# Side-chain swaps in a nanobody against a ribonuclease P protein

A phenylalanine on a helix, beside a sheet and among several lysines, marks this site on the target, the ribonuclease P protein component from Erysipelotrichales. The binder is a nanobody (VHH) of 119 residues. All structures and binding effects described here are computed predictions, not laboratory measurements.

Target sequence: MKKEYRVKKNEDFSRIIKRKQSMANRTFIIYYLKNDIGHARIGISVSKKLGKAVIRNKIKRQVRMIVKETINLDDNYDYIVIVRNKFLDLNFTSNLKEFNYLYEKILKRMEN

Starting binder sequence: EVQLVESGGGVVQPGGSLRLSCAASGFDMDDYLLSWVRQAPGKGPEWVSWIIPIIDLTFYADSVKGRFTISRDNSKNTLYLQMNSLRPEDTALYYCATDGVGGSRDTSSSQGTLVTVSS

Predicted structure:
């Protein structure tokens, strides 16, 4: 995922999360907040409970693939994706379904 | 049912320290955003600190950054606020609060504990 589509700064994580707009299931928590940048930005956070840095980086790569398959990068929204323990219990296809389910609920909330 | 009971308030001299505790029951901390909020006499509520327990990501208001530390103990299902280098302007009613993730859960808050910083 290109650098321009990443939320990298802790202050951006804080700003997005403080607005308390989120959707969650047992696999993911997704915070979202409208931006004025002209495209989406995605931050990914993986619990230290899921493993050491190598394992967490592998999980982040899998989540980036899921995001590429689901989120419309032309939307003017920032997203913070938090990966929960259930992720480890599921294969890629099931994690993709869990993510897409949440994203569709977020889209409905965005439409009002 | 989510319940929050705070303790640890009191009177302390400027430059002193206190540790507030917030015992939680009826929920899994990983399902919540947890925070400390304070309300000084005659003022509105001020967010002091937040934690996202599942990833231990913490946030602080600029007014307390470097002096206060939010933490938790999962074995005791308890949230803490360590307050160091206290100032008279930190005098307030302090309470802990929860917000459920996913947008549909009610918020809960504790009753509050008074912290007074004076000579």
């Amino acid at each position: 995922m290109k650098k321009e589509y990443r939320v990298k700064k802790n202050e951006d994580f804080s700003r997005i999360i403080k607005r308390k707009q989120s959707m969650a299931n047992r696999t993911f928590i997704i915070y979202y907040l409208k931006n004025d940048i002209g495209h989406a930005r995605i931050g990914i956070s993986v619990s230290k409970k899921l493993g050491k840095a190598v394992i967490r980086n592998k999980i982040k790569r899998q989540v980036r693939m899921i995001v590429k398959e689901t989120i419309n990068l032309d939307d003017n929204y920032d997203y913070i994706v938090i990966v929960r323990n259930k992720f480890l219990d599921l294969n890629f296809t099931s994690n993709l379904k869990e993510f897409n389910y949440l994203y569709e609920k977020i889209l409905k909330r965005m439409e009002n | 049912e989510v319940q929050l009971v705070e303790s640890g308030g009191g009177v302390v001299q400027p430059g002193g320290s206190l540790r507030l505790s917030c015992a939680a029951s009826g929920f899994d901390m990983d399902d919540y955003l947890l925070s400390w909020v304070r309300q000084a006499p005659g003022k509105g509520p001020e967010w002091v600190s937040w934690i996202i327990p599942i990833i231990d990501l913490t946030f602080y208001a600029d007014s307390v950054k470097g002096r206060f530390t939010i933490s938790r103990d999962n074995s005791k299902n308890t949230l803490y606020l360590q307050m160091n280098s206290l100032r008279p302007e930190d005098t307030a009613l302090y309470y802990c609060a929860t917000d459920g993730v996913g947008g549909s859960r009610d918020t809960s808050s504790s009753q509050g504990t008074l912290v007074t910083v004076s000579s």

Numbering is sequential along each chain and follows no antibody scheme. Each trial is compared with the template, meaning the best design so far.

1. Does I52L tend to improve or spoil binding? It is predicted to improve it greatly. The binder's isoleucine rests against target I17 and I82. Leucine keeps I17, while binder I54 takes over the contact with I82. Moving the side-chain branch further from the backbone may let these hydrophobic neighbours fit together better. This variant becomes the template.

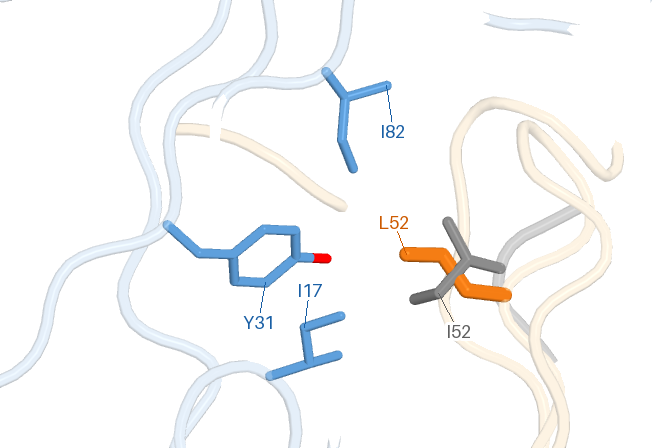
Binder swap I52L, with the old side chain in gray, the new one in orange, and target I17, Y31 and I82 in blue. Dashes in these pictures mark polar contacts in a single prediction; the text follows the consensus of the predictions, so the two can differ.

2. What does L33I+G102D do to binding? It leaves predicted binding about unchanged, so the template stays. Binder L33 lies against target I17 and K20, whereas isoleucine only grazes I17 and Y31. Binder position 102 loses its backbone hydrogen bond to target S22, but binder V101 gains one and G103 bonds to that serine in a different way, which may compensate.

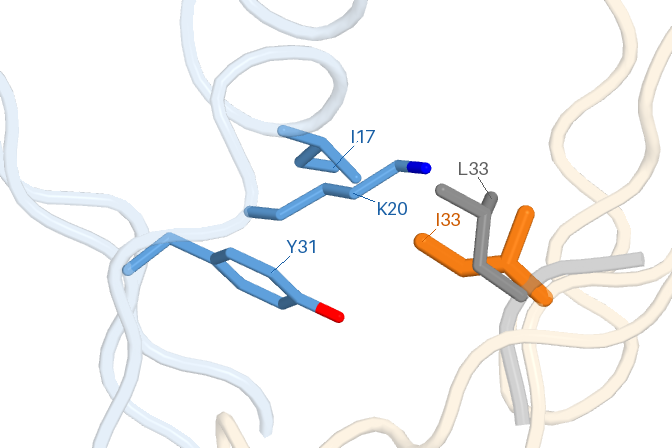
Binder swap L33I beside target I17, K20 and Y31.

3. What verdict does I55H+F59T earn? A very unfavourable one, as predicted binding falls sharply. In the template, binder I55 meets target S45 and I82, and binder F59 covers target F13 and S14. The variant cannot be placed reliably on the target. Making both hydrophobic side chains polar plausibly costs packing, but this trial cannot divide the blame.

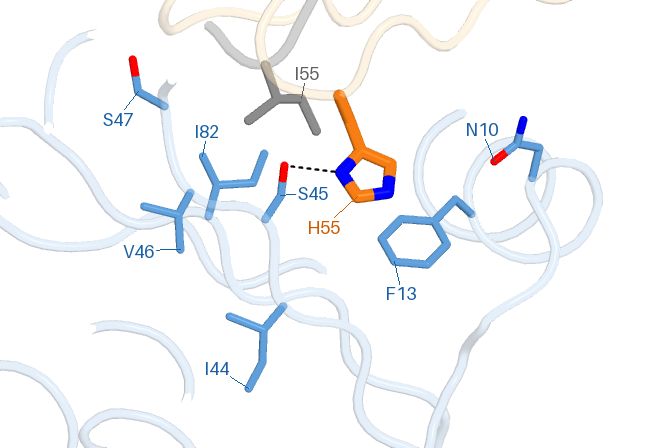
Binder swap I55H among target residues including F13, S45, S47 and I82.

4. Does D31E weaken binding? Yes, the prediction is much weaker. Aspartate and glutamate at binder position 31 both form a salt bridge with target R84, so the contacts do not explain the loss. The longer, more flexible glutamate may make that pairing harder to hold.

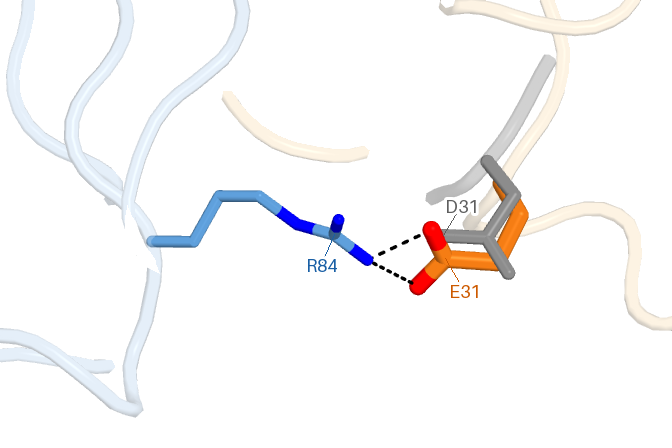
Binder swap D31E beside target R84.

5. Is D30Y+I55F an improvement? No, it is a large predicted regression. Tyrosine removes the charge that pairs binder D30 with target K49, and phenylalanine puts a broad ring where binder I55 fits against target S45 and I82. Either could be costly, but the modelled complex is too uncertain to show the new contacts.

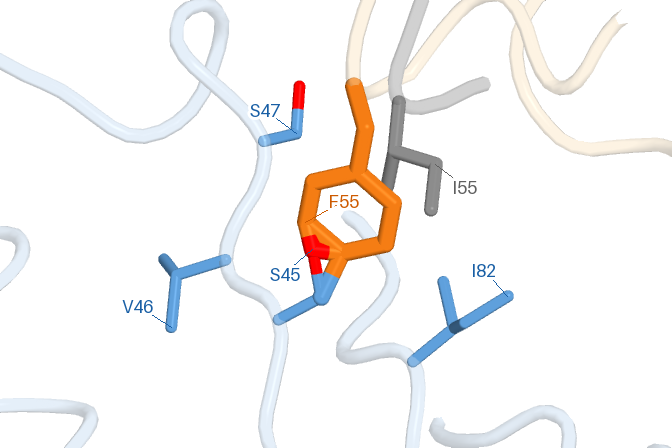
Binder swap I55F near target S45, V46, S47 and I82.

6. Does I54A+R105L tend to help or spoil binding? It is expected to spoil it badly, and no dependable binding arrangement emerges. Binder I54 nestles against target I29, I82 and R84, while binder R105 has no consistent partner on the target. Shortening the isoleucine is the likelier cause, although the paired swaps leave that unproven.

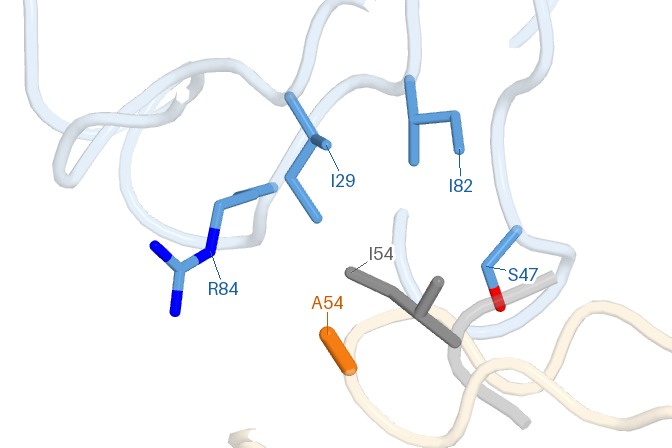
Binder swap I54A among target I29, S47, I82 and R84.

7. What does L57F do to binding? It enhances predicted binding. Leucine reaches only target F13, whereas phenylalanine spreads along the target helix over N10, F13, S14 and I17. Binder F59 meanwhile trades target F13 for K18. The broader ring probably covers helix surface that leucine leaves open, and it joins the template.

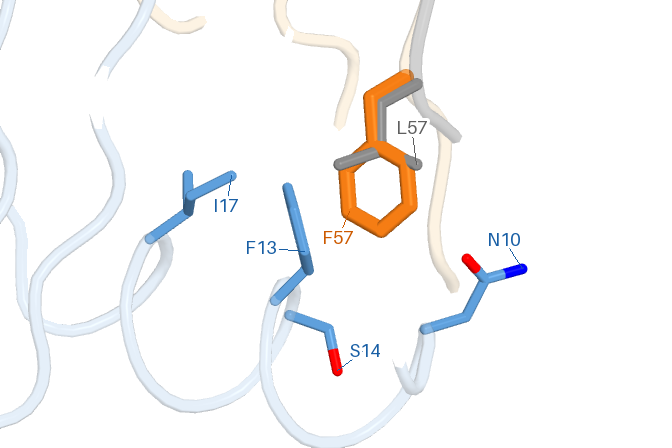
Binder swap L57F with target N10, F13, S14 and I17.

8. What is the verdict on W50M+G100R? It is favourable, with modelled binding going up. Methionine keeps tryptophan's contact with target K18, and binder W47 now leans on that lysine too. Neither glycine nor arginine at binder position 100 touches the target steadily. A flexible methionine may ease packing around the lysine's hydrocarbon stem, but neither swap can be credited alone. Both enter the template.

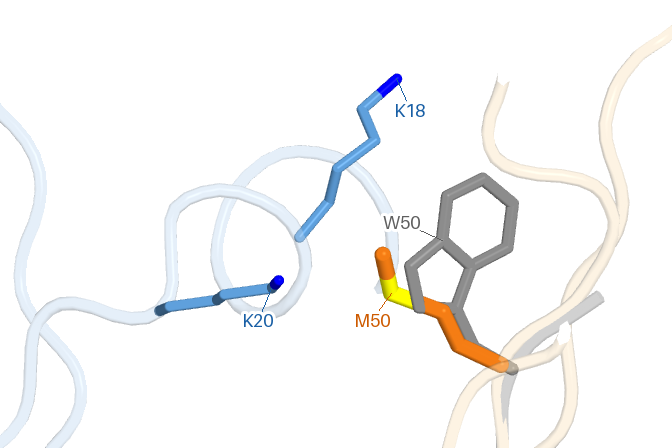
Binder swap W50M near target K18 and K20.

9. Does G102D weaken binding? No, computed binding looks unaffected, and the template is kept. Aspartate gives up glycine's backbone hydrogen bond to target S22 and settles against target A24. Binder V101 and G103 gain backbone hydrogen bonds to that serine, suggesting that the loop can adjust around a short side chain.

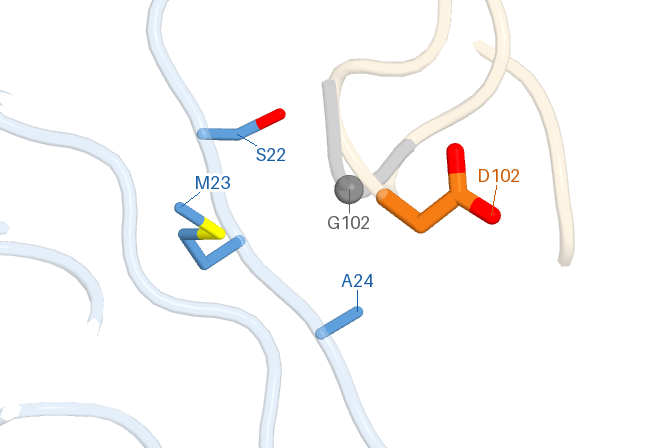
Binder swap G102D beside target S22, M23 and A24.

10. Does F59W represent an improvement? No, predicted binding regresses. Tryptophan touches target S14, I17 and K18 just as phenylalanine does, but binder L52 loses a contact it has in the template with target Y31. The larger ring may disturb nearby packing without reaching any new partner.

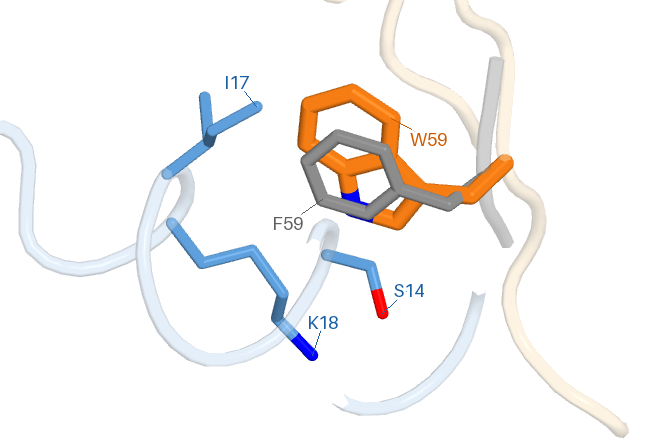
Binder swap F59W with target S14, I17 and K18.

11. Is L33A likely to improve or spoil binding? It spoils it severely in the prediction. Leucine's packing against target I17 and K20 gives way to a faint touch on Y31. Among other shifts, binder D30 loses its salt bridge to target K49, and binder L52 parts from target Y31. Isoleucine also loosens the local packing in trial 2 without a net penalty, so these wider changes may be what matters.

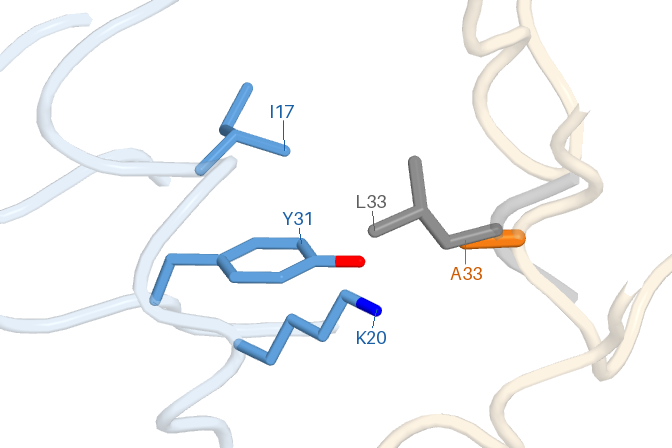
Binder swap L33A near target I17, K20 and Y31.

12. How does G102W affect binding? It greatly impairs modelled binding. The backbone hydrogen bond to target S22 disappears, and the new ring lies against target R84. Binder I54 loses target I29, although binder R105 gains a hydrogen bond to the backbone of target K20. Since aspartate is tolerated here, tryptophan's bulk is a likely cause.

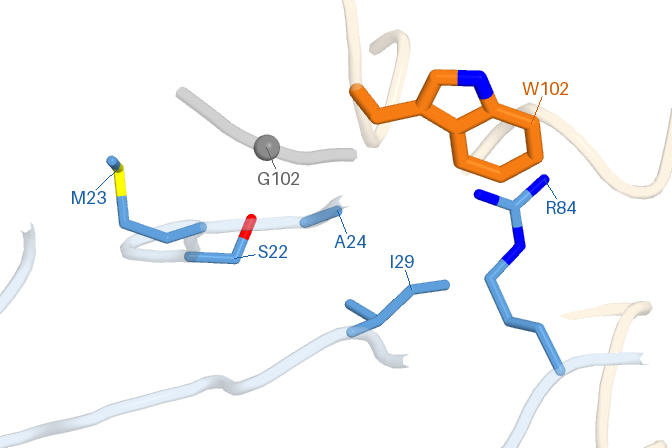
Binder swap G102W among target S22, M23, A24, I29 and R84.

13. What verdict does L52I+F59W receive? A strongly unfavourable one, with predicted binding far lower. Binder position 52 keeps target I17 but loses Y31, and binder position 59 retains only target S14. Binder I54 also comes away from target I29 and I82. The drop exceeds that for F59W alone, consistent with the preference for leucine in trial 1.

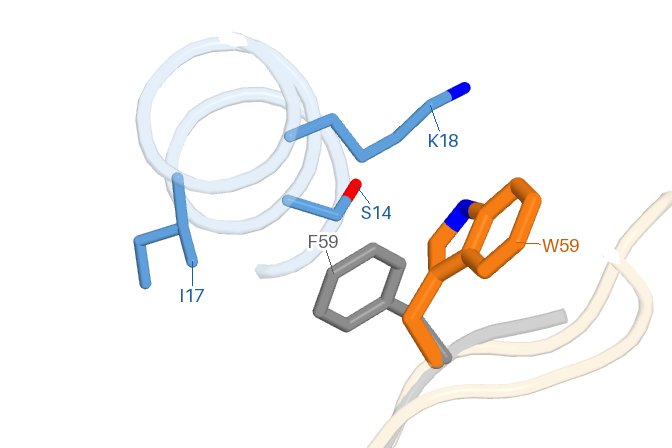
Binder swap F59W, from the paired swaps, beside target S14, I17 and K18.

14. Does F59I weaken binding? No, expected binding stays about level, and the template keeps phenylalanine. Isoleucine reaches the same target residues, S14, I17 and K18. This suggests that the position needs a hydrophobic side chain of suitable size more than an aromatic ring.

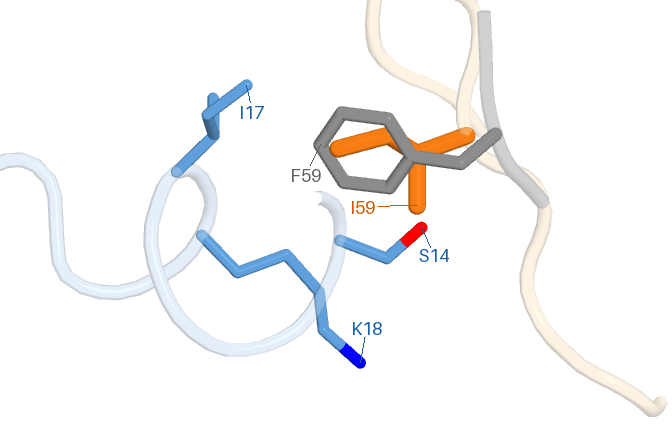
Binder swap F59I with target S14, I17 and K18.

15. Is I55H an improvement? No, it is a large regression in computed binding. Isoleucine sits against target S45 and I82, whereas histidine meets target K49 and the binder shifts its pose. Binder D30 loses its salt bridge to that lysine, and binder I54 and F57 lose target I29 and N10 respectively. Fresh contacts elsewhere apparently cannot make up for a polar ring in an aliphatic spot.

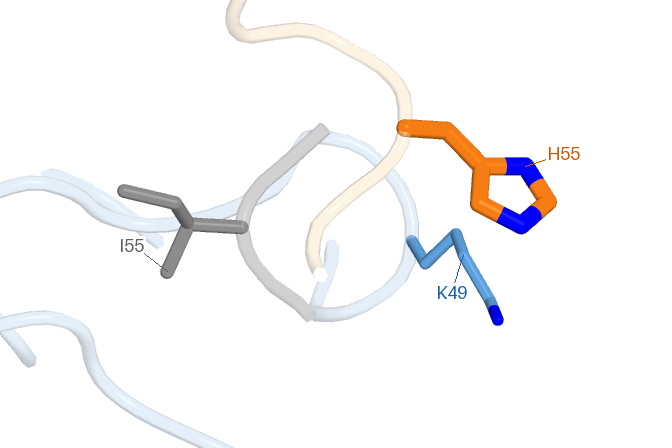
Binder swap I55H near target K49, with the old binder laid onto the new pose.

16. Does I54L tend to improve or spoil binding? It is predicted to spoil it greatly. Leucine preserves the backbone hydrogen bond to target S47 and the packing against I82 and R84, but misses I29. Binder L52 also loses target Y31, while binder I55 gains target S47. As leucine and isoleucine are isomers, the branching pattern probably decides the fit.

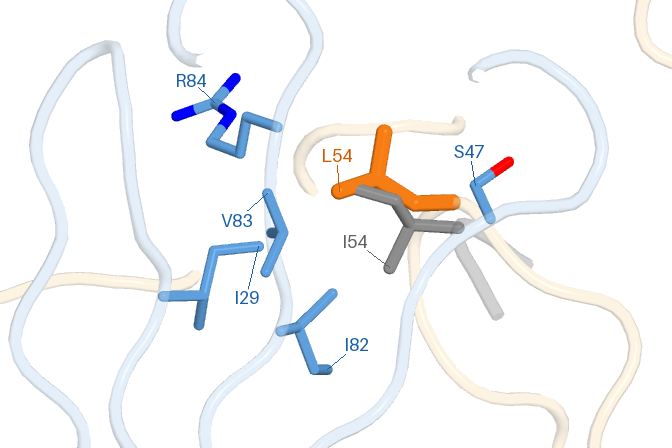
Binder swap I54L among target I29, S47, I82, V83 and R84.

17. What does F59H do to binding? It impairs predicted binding. Histidine keeps target S14 and adds a hydrogen bond to target E11, but lets go of I17 and K18. Binder D56 also gains a salt bridge with target K48. These polar gains, which must compete with water, seem not to repay the lost hydrophobic packing.

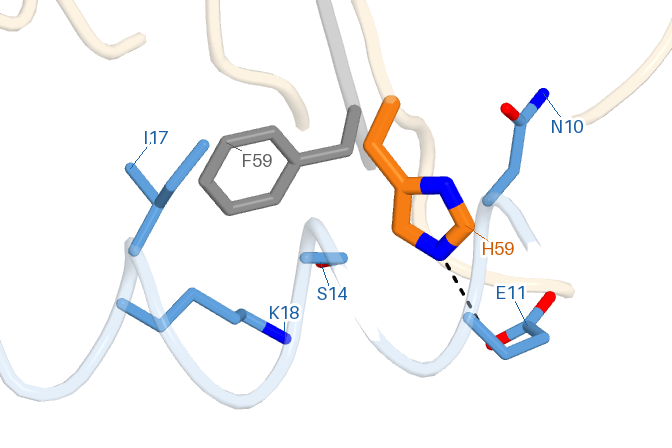
Binder swap F59H with target N10, E11, S14, I17 and K18.

18. What is the verdict on G102R? It is very unfavourable, as modelled binding drops steeply. Arginine exchanges the backbone hydrogen bond to target S22 for contact with A24, as aspartate does, but its neighbours gain no replacement bonds. Binder L52 and F59 lose target Y31 and K18 respectively. Its length, and perhaps its positive charge near a basic surface, may be responsible.

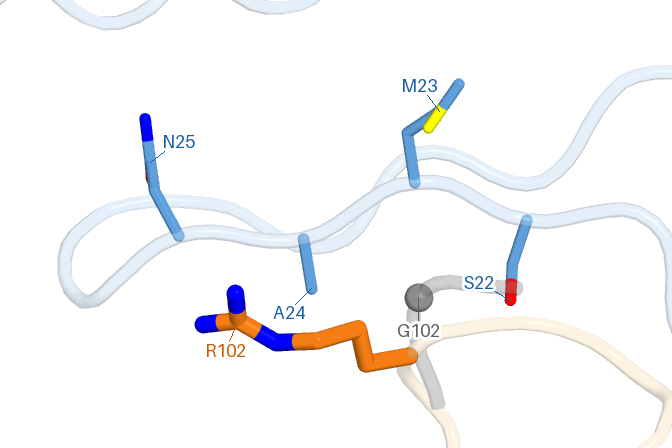
Binder swap G102R beside target S22, M23, A24 and N25.

The best design overall is the template from trial 8, carrying W50M+I52L+L57F+G100R. It is predicted to bind far better than the start, and its interface is modelled with confidence.

Final binder sequence: EVQLVESGGGVVQPGGSLRLSCAASGFDMDDYLLSWVRQAPGKGPEWVSMILPIIDFTFYADSVKGRFTISRDNSKNTLYLQMNSLRPEDTALYYCATDRVGGSRDTSSSQGTLVTVSS

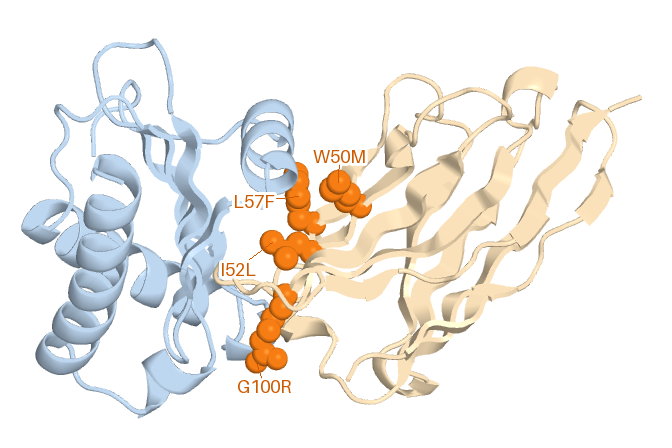
The whole final complex, with the target in pale blue, the binder in pale orange, and side chains that differ from the start as orange spheres.

The predictions favour a closely fitted hydrophobic surface spanning the target's helix and sheet. Along the helix, this means phenylalanine at binder position 57, covering target N10, F13, S14 and I17, and phenylalanine or isoleucine at binder position 59. Binder L52 bridges target I17 and Y31, and binder L33 meets target I17 and K20. Binder W47 and M50 rest on target K18, although M50 is supported only together with binder R100. On the sheet, the favoured residues are binder I54, against target I29, I82 and R84, and binder I55, against target S45 and I82.

Around this core, the favoured design pairs binder D30, D31 and D99 with target K49, R84 and K20 respectively, while binder G102 and G103 make backbone hydrogen bonds to target S22. In the binder, the predictions argue against glutamate at 31, alanine at 33, histidine at 55 or 59, tryptophan at 59, and tryptophan or arginine at 102. They also warn against treating isomers as interchangeable, since leucine is favoured at 52 and isoleucine at 54.